Shaping a nanobody against a DUF2019 protein

The starting design is a nanobody that sits against a largely helical surface of its target, the DUF2019 domain-containing protein from Marmoricola sp. OAE513. The structures and binding effects described here are all computed, and none has been measured.

Target sequence: MNADVERTLARYRDKAEAHAPLTTDHVRKANRLFKAMHQLAKELRSTEEGRAALLTMLDHPLPGVRMNAAAECLPFAPDAAVPVIEAIEQLGVFESLSAKYTLIGYRNGTLNMDW

Starting nanobody: EVQLVESGGGQVETGGSLRLSCQASGSTSLIYFRAWFRQRPGKEREFVATIDGNETSTTYGSSVKGRFTISRDNAKSTVYLQMNSLKPEDTAVYYCYANVFGLQSWGQGTQVTVSS

Computed backbone of the complex, before any changes:
């Protein structure tokens, strides 16, 4: 793995792990982490090696990490991402709301992951 | 940014009805979904209802399903929560929520008090 890709993936992972346990009481921190994660994910998606690196996050033990990674993978690997999001939707947790509406947007063509 | 302002809270008797409103302003075209949450005294915020931007899909918490209805008026950028058959356990601060690309936006809350 390219050293720059490894570094970018590690930064994404660290932020995703910090973001996943945050509740509704930490909105500013959660939003700051989410924005940083999204920029790193866009950077990873820009190369074949980075896309492969991001896919390794789809089996992370935390549902919040899996959800965020799967949403970022939808533009290039829906066959891998959709089942992960569907499973999270069925968990009945807070992330399940985002999973539901992410899938609706993906399926009807309104999802924008390039913001 | 998206700003959210709730209104319509107040006091009502058990069995009564109340309608909450949440008006959004700012970059509202990018909202993935809108929702209501509530916080009972001494409890964590809990999910009440969601609606997507195209109003084709809704979800309700089990304690309110069949009694509460979420709806929207896109021309006014406003989401409503119709609360029927209210019970004392529905007493809470109700918060409007918007999801913008996965970012959270919250209103300041409106108090609903259901007296016996």
């Amino acid at each position: 793995m390219n050293a720059d890709v490894e570094r970018t993936l590690a930064r994404y992972r660290d932020k995703a792990e910090a973001h996943a346990p945050l509740t509704t009481d930490h909105v500013r921190k959660a939003n700051r982490l989410f924005k940083a994660m999204h920029q790193l994910a866009k950077e990873l998606r820009s190369t074949e090696e980075g896309r492969a690196a991001l896919l390794t996050m789809l089996d992370h033990p935390l549902p919040g990490v899996r959800m965020n990674a799967a949403a970022e993978c939808l533009p290039f690997a829906p066959d891998a991402a959709v089942p992960v999001i569907e499973a999270i939707e069925q968990l009945g947790v807070f992330e399940s709301l985002s999973a539901k509406y992410t899938l609706i947007g993906y399926r009807n063509g309104t999802l924008n992951m390039d913001w | 940014e998206v700003q959210l302002v709730e209104s319509g809270g107040g006091q009502v008797e058990t069995g009564g009805s109340l309608r909450l409103s949440c008006q959004a302003s700012g970059s509202t075209s990018l909202i993935y979904f809108r929702a209501w949450f509530r916080q009972r005294p001494g409890k964590e915020r809990e999910f009440v209802a969601t609606i997507d931007g195209n109003e084709t899909s809704t979800t309700y918490g089990s304690s309110v399903k069949g009694r509460f209805t979420i709806s929207r008026d896109n021309a006014k950028s406003t989401v409503y929560l119709q609360m029927n058959s209210l019970k004392p356990e529905d007493t809470a601060v109700y918060y409007c929520y918007a999801n913008v690309f996965g970012l959270q936006s919250w209103g300041q809350g409106t108090q609903v008090t259901v007296s016996s």

Residues are numbered sequentially along each chain, without an antibody numbering scheme. The nanobody's CDR1 and CDR2 loops gather around the target's Leu97, Lys100 and Tyr101. CDR3 reaches the target helix carrying Val27, Asn31, Phe34 and Lys35, as well as the loop bearing Asn112 and Trp115. The framework takes part too, with Phe37, Phe47 and Trp106 lying against the target. Each candidate mutates the parent sequence, the best nanobody so far, and is compared with it.

What happens when isoleucine 51 changes to leucine? This CDR2 residue only grazes the target's Tyr101. Predicted affinity is about the same, and the parent sequence stays. Leucine makes equally faint contact, so exchanging these similar hydrophobic side chains probably gives the target little to notice.

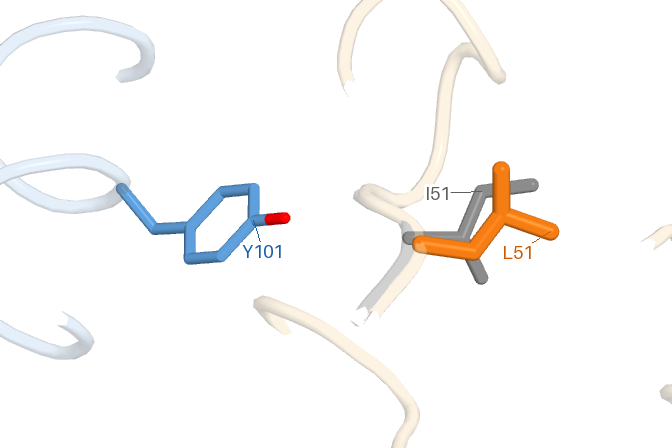
Isoleucine 51 to leucine, with the old side chain in gray, the new one in orange and the target's Tyr101 in blue. Here and below, any dashes link polar atoms that lie close in one sampled model; some don't hold up in repeat predictions, and the text doesn't count them.

How does threonine 58 to tyrosine fare? In CDR2, Thr58 hydrogen-bonds through its backbone to the target's Lys100. The modelled interaction is essentially unchanged, and the mutation is not kept. Tyrosine only brushes that lysine, which suggests that the backbone bond is dispensable and that the ring finds little to do.

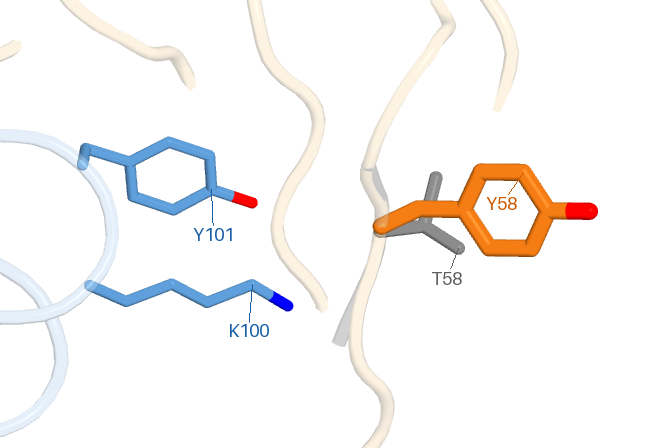
Threonine 58 to tyrosine, near the target's Lys100 and Tyr101.

What comes of pairing tyrosine 32 to isoleucine with asparagine 54 to histidine? Tyr32 in CDR1 rests on the target's Leu111 and hydrogen-bonds to the backbone of its Asn112, while Asn54 in CDR2 hardly reaches the target's Asn108. This candidate is predicted to bind better and becomes the parent sequence. Ile32 makes only light contacts, but His54 settles against the target's Thr110. Elsewhere, the nanobody's Glu1 forms a salt bridge with the target's Lys35, Asn99 hydrogen-bonds to the target's Ser98, and Leu103 meets the target's Trp115. The interface may be seating more comfortably overall, though neither mutation can be credited alone.

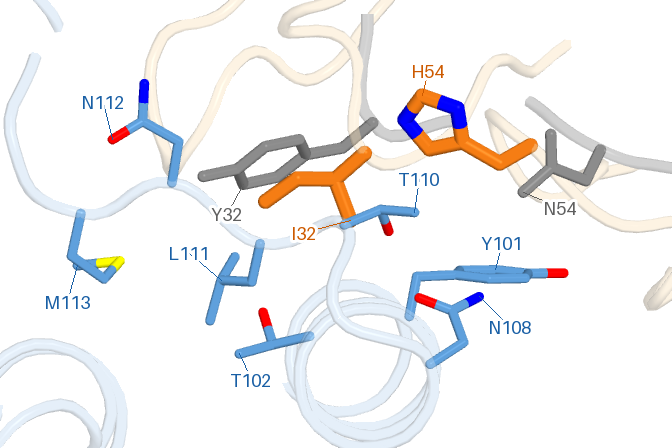
Tyrosine 32 to isoleucine and asparagine 54 to histidine, with target residues including Tyr101, Asn108, Thr110, Leu111 and Asn112.

What does serine 57 to arginine do? This CDR2 serine hydrogen-bonds to the target's Lys100. Predicted affinity decreases, so the parent sequence stands. Arginine lies against the target's Ile104 instead, and the bond from the nanobody's Asn99 to the target's Ser98 disappears. Placing a positive charge near a lysine is a plausible cause.

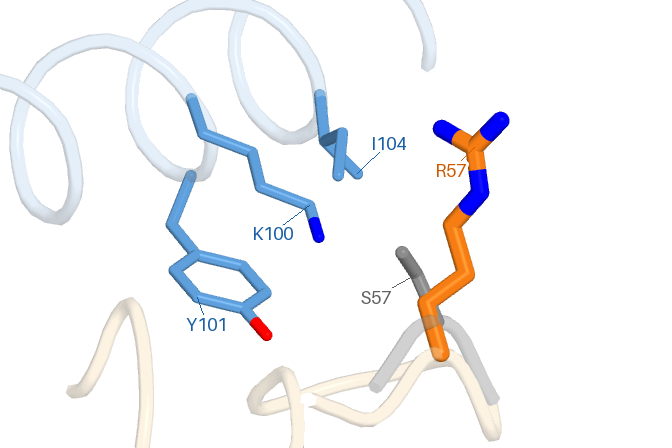
Serine 57 to arginine, beside the target's Lys100, Tyr101 and Ile104.

Where does phenylalanine 33 to tyrosine lead? The CDR1 ring sits against the target's Leu97 and Tyr101. Predicted affinity holds roughly level, and phenylalanine stays. Tyrosine keeps both contacts, so the added hydroxyl seems to be tolerated. The nanobody's Asn99 again loses its bond to the target's Ser98, here at no evident cost.

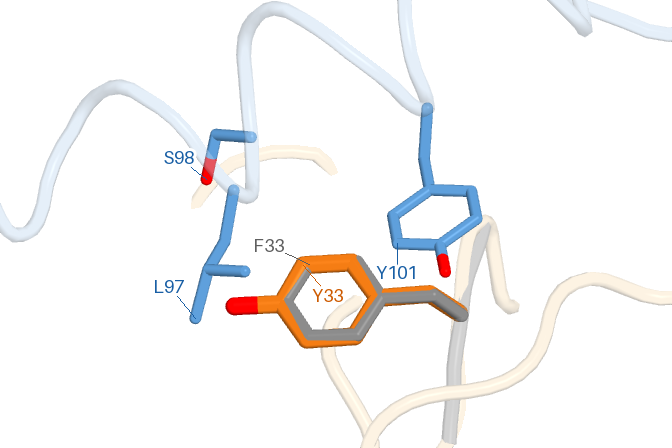
Phenylalanine 33 to tyrosine, with the target's Leu97, Ser98 and Tyr101.

And leucine 30 to aspartate? Leu30 lies in CDR1, in faint contact with the target's Asn112. The modelled interaction gets stronger, and Asp30 is carried forward. The aspartate has no lasting contact with the target, and the salt bridge from the nanobody's Glu1 to the target's Lys35 is lost, so the contacts do not explain the gain. A polar side chain may simply suit a position that faces mostly water.

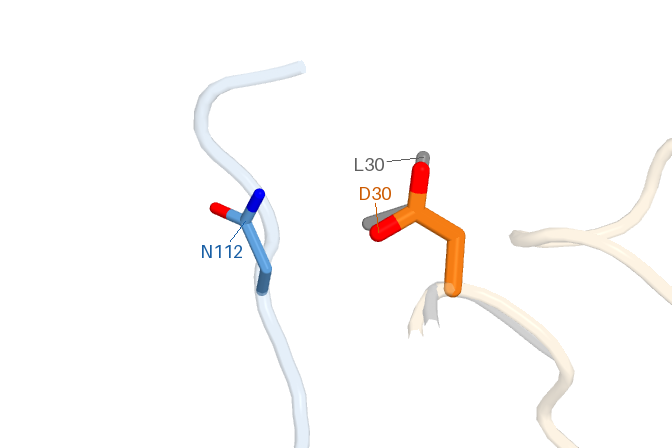
Leucine 30 to aspartate, near the target's Asn112.

How does the nanobody respond to phenylalanine 33 to glutamine together with threonine 50 to phenylalanine? Both original residues press on the target's Leu97 and Tyr101, and Thr50, in CDR2, also hydrogen-bonds to that tyrosine. Predicted affinity is far lower, and the candidate is dropped. No reliable binding arrangement emerges, so new contacts cannot be described. Losing one ring and crowding in another could each disturb this patch.

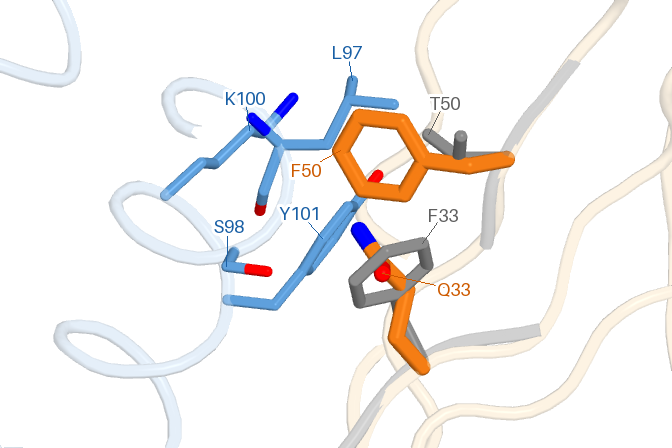
Phenylalanine 33 to glutamine and threonine 50 to phenylalanine, laid onto the earlier design's pose near the target's Leu97 and Tyr101.

What about threonine 50 to histidine with glutamate 55 to tyrosine? Thr50 holds the target's Leu97 and Tyr101, and nearby Glu55 hydrogen-bonds to the target's Asn108. The pair is expected to reduce affinity sharply and is set aside. Yet His50 keeps the threonine's contacts, and Tyr55 keeps the hydrogen bond while leaning on the target's Ile104 and Asn108. The nanobody's Phe101 gains contact with the target's Leu111, while Thr58 loses its backbone bond to the target's Lys100. These shifts hardly account for so large a fall. Extra bulk at position 50 or the lost negative charge at 55 might matter.

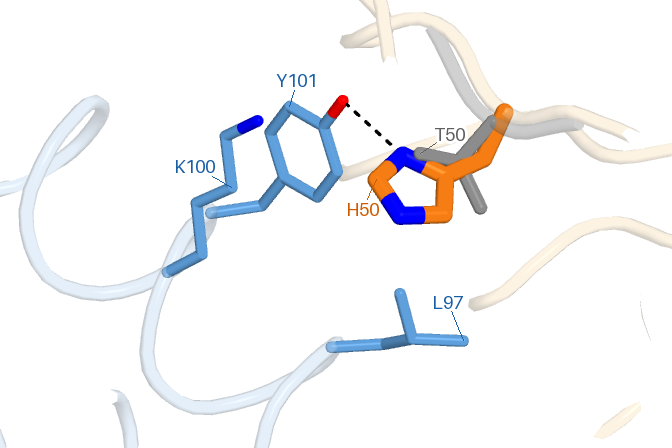
Threonine 50 to histidine, with the target's Leu97, Lys100 and Tyr101.

What follows from phenylalanine 33 to tryptophan plus glutamine 104 to leucine? Phe33 covers the target's Leu97 and Tyr101. Gln104 in CDR3 rests on the target's Val27 and hydrogen-bonds to its Thr23 backbone and, through the glutamine's own backbone, to its Asn31. The candidate is predicted to bind worse and goes no further. Trp33 adds contact with the target's Ser98, while Leu104 keeps the backbone bond but trades Val27 for packing on the target's Thr23 and Phe94. The nanobody's Trp106 takes over the bond to Thr23, and its Leu103 leaves the target's Trp115. CDR3 may be sitting less well, but either mutation could be responsible.

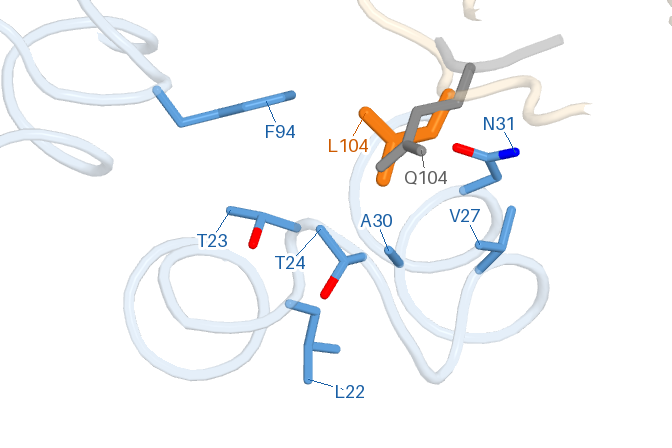
Glutamine 104 to leucine, among target residues including Thr23, Val27, Asn31 and Phe94.

How does threonine 59 to arginine turn out? This CDR2 threonine hydrogen-bonds to the target's Lys100. The modelled interaction gets weaker, and threonine is retained. Arginine merely skims the target's Gly92, Ser96 and Leu97, and both positions 58 and 59 lose their bonds to the lysine. A cation is probably a poor substitute for a hydroxyl that can accept a hydrogen bond from it.

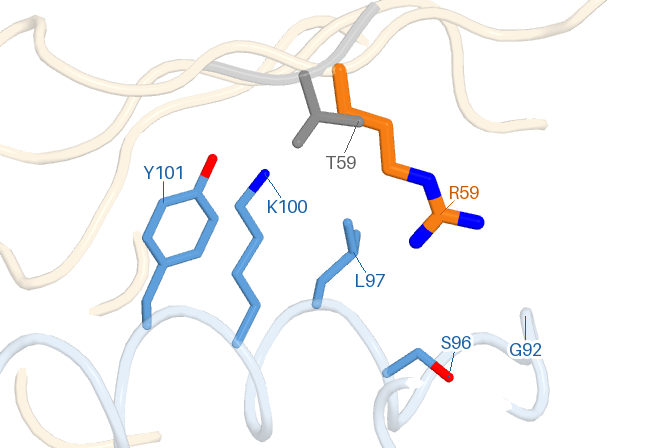
Threonine 59 to arginine, near the target's Gly92, Ser96, Leu97 and Lys100.

What if phenylalanine 33 to aspartate accompanies serine 57 to valine? The ring lies on the target's Leu97 and Tyr101, and the serine bonds to its Lys100. Predicted affinity decreases steeply, leaving the parent sequence in place. The nanobody has no dependable placement on the target. Burying a charge against nonpolar surface is generally costly, and valine cannot replace the serine's hydroxyl, so both may contribute.

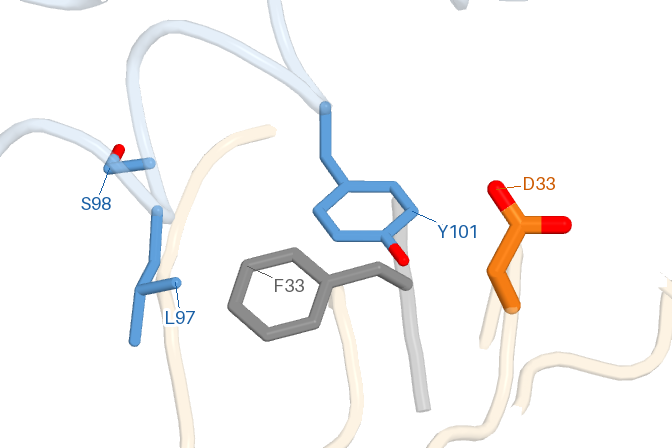
Phenylalanine 33 to aspartate, with the target's Leu97, Ser98 and Tyr101.

What is the effect of serine 57 to aspartate, again changing a hydrogen-bond partner of the target's Lys100? The mutation is expected to enhance affinity and joins the parent sequence. Asp57 rests against the target's Ile104, and the nanobody's Phe101 gains contact with the target's Leu111. The direct bond to the lysine is gone and no salt bridge appears. Longer-range attraction to its positive charge could explain the gain, and would also fit the arginine result at this position.

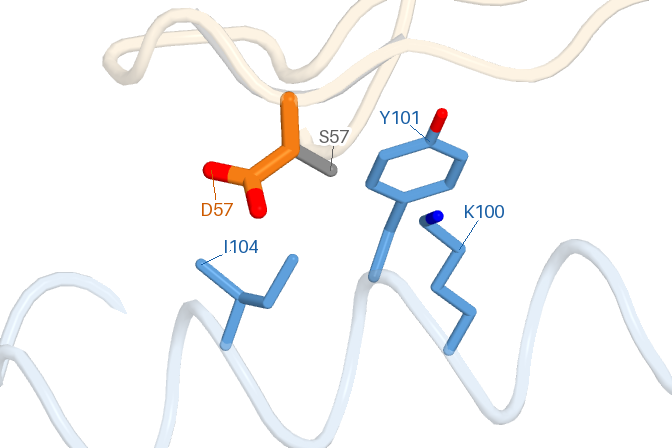
Serine 57 to aspartate, beside the target's Lys100, Tyr101 and Ile104.

How does aspartate 57 to threonine compare, given that the aspartate lies on the target's Ile104? Predicted affinity is lower, so aspartate remains. Threonine touches both Ile104 and Tyr101 on the target, and the nanobody's Asn99 regains its bond to the target's Ser98, but Thr59 lets go of the target's Lys100. The added contacts apparently cannot make up for losing the charge and that bond.

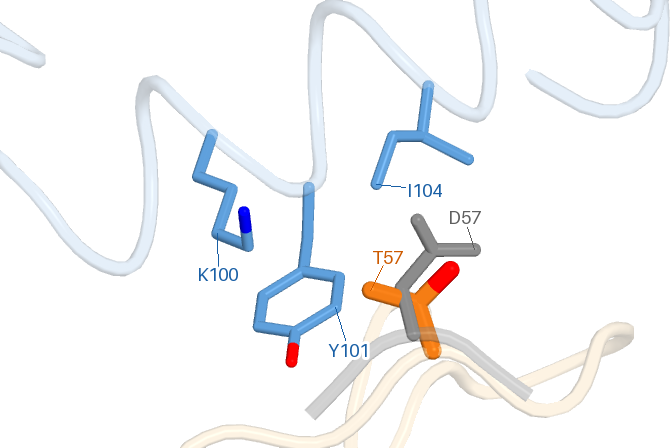
Aspartate 57 to threonine, with the target's Lys100, Tyr101 and Ile104.

What does the target make of isoleucine 32 to leucine? In the current parent sequence, Ile32 sits against the target's Tyr101. Predicted affinity barely moves, and isoleucine is kept. Leucine touches the same ring and the target's Thr102 as well, suggesting that either aliphatic shape serves here.

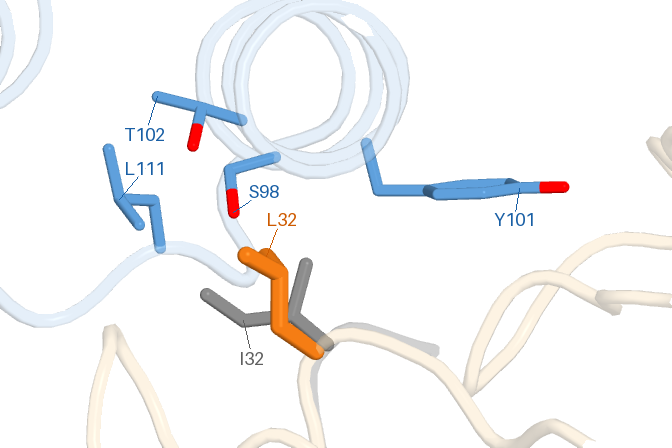
Isoleucine 32 to leucine, near the target's Ser98, Tyr101, Thr102 and Leu111.

What results from threonine 50 to leucine combined with glutamine 104 to threonine? Thr50 contacts the target's Leu97 and hydrogen-bonds to its Tyr101, while Gln104 covers the target's Val27 and makes a backbone bond to its Asn31. This candidate is predicted to bind much worse and is discarded. Leu50 keeps the packing but has no hydroxyl for the bond. Thr104 adds a side-chain bond to the target's Asn31 but gives up Val27. The nanobody's Asp57 shifts from the target's Ile104 to bond with its Tyr101, and the Glu1 salt bridge to the target's Lys35 returns. The lost contacts probably outweigh the new ones, although the two mutations cannot be separated.

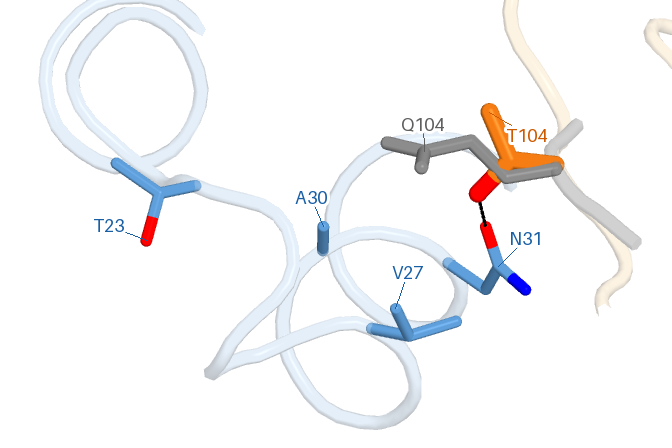
Glutamine 104 to threonine, with the target's Thr23, Val27, Ala30 and Asn31.

What happens with aspartate 57 to asparagine, at the contact with the target's Ile104? The modelled interaction gets weaker, and the parent sequence is unchanged. Asparagine preserves that contact and adds a backbone hydrogen bond to the target's Tyr101. Because the two side chains have nearly the same shape, this is the clearest hint that the negative charge itself matters.

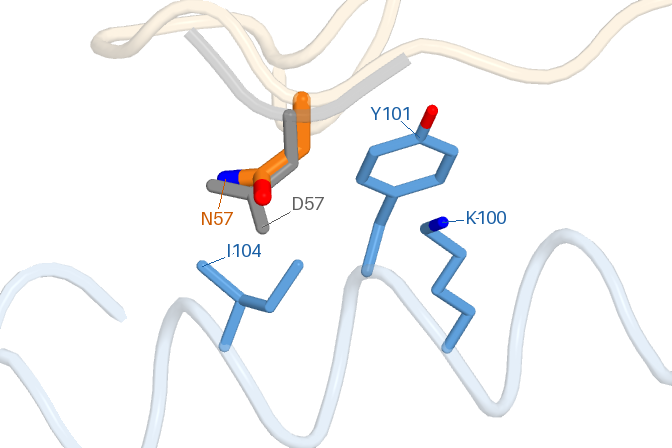
Aspartate 57 to asparagine, beside the target's Lys100, Tyr101 and Ile104.

How about phenylalanine 101 to tryptophan? This CDR3 ring nestles against the target's Leu111, Asn112 and Trp115. Predicted affinity is much the same, so phenylalanine stays. Tryptophan meets the same residues, while the nanobody's His54 slips off the target's Thr110. The site seems to have room for a larger ring without rewarding it.

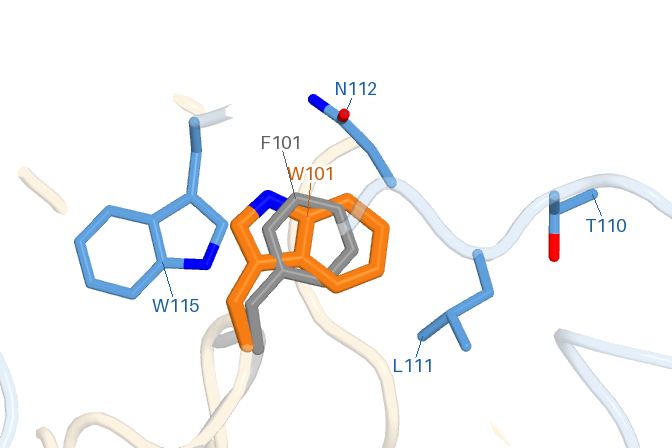
Phenylalanine 101 to tryptophan, with the target's Thr110, Leu111, Asn112 and Trp115.

What does glycine 102 to proline bring? This CDR3 glycine lightly touches the target's Phe34. The mutation is expected to reduce affinity greatly and is not adopted. Proline does press on Phe34, but the neighboring Phe101 leaves the target's Leu111 and Asn112 for its Ala71 and Met113, and the nanobody's Thr59 loses its bond to the target's Lys100. Proline restricts the backbone and probably forces the loop out of a shape that glycine allows.

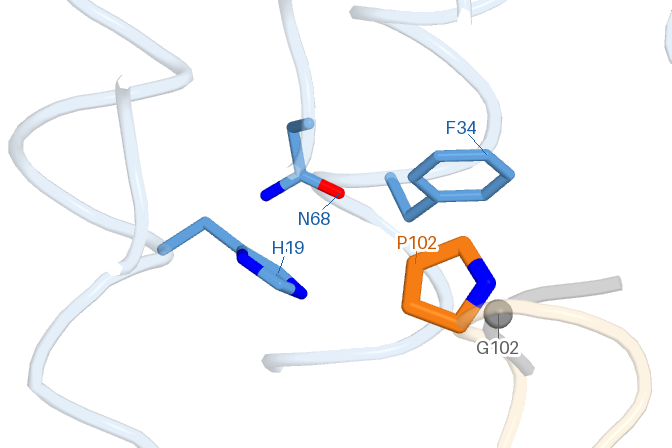
Glycine 102 to proline, near the target's His19, Phe34 and Asn68.

The best design overall carries leucine 30 to aspartate, tyrosine 32 to isoleucine, asparagine 54 to histidine and serine 57 to aspartate. It is predicted to bind far better than the starting nanobody, with a confidently modelled interface.

Final nanobody: EVQLVESGGGQVETGGSLRLSCQASGSTSDIIFRAWFRQRPGKEREFVATIDGHETDTTYGSSVKGRFTISRDNAKSTVYLQMNSLKPEDTAVYYCYANVFGLQSWGQGTQVTVSS

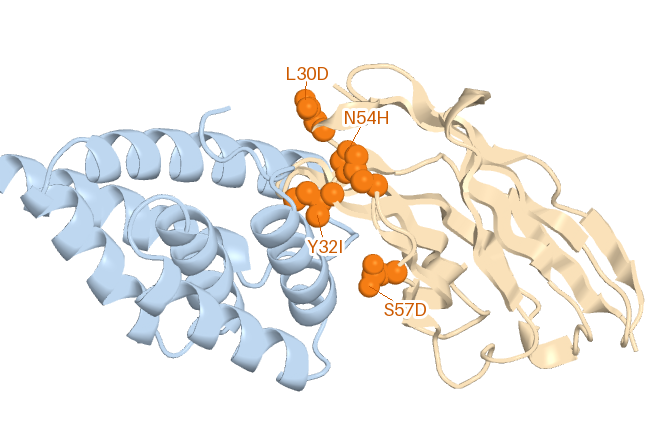
The whole final complex, with the target in pale blue, the nanobody in pale orange and the side chains that differ from the start as orange spheres.

The predictions favor a nanobody that closely covers the target's Leu97 and Tyr101, using phenylalanine or tyrosine at position 33, a small hydrogen-bonding threonine at 50 and an aliphatic residue at 32. Candidates with a polar residue at 33 or a larger one at 50 all have much lower predicted affinity, though each carries a second mutation. Around the target's Lys100, the preference is for a negative charge at nanobody position 57 and a threonine at 59, with arginine avoided at both. Aspartate is also favored at the peripheral position 30, and the best design keeps His54 and Glu55 against the target's Thr110 and Asn108.

In CDR3, the predictions favor an aromatic ring at 101 against the target's Leu111, Asn112 and Trp115, followed by glycine rather than proline. Leu103 and Gln104 cover the helix running from the target's Val27 to Lys35, while the framework's Phe37, Phe47 and Trp106 supply further hydrophobic contact that no candidate varies. Extra contacts alone are a poor guide on this surface, where suitable charge and an undisturbed loop shape appear to count for more.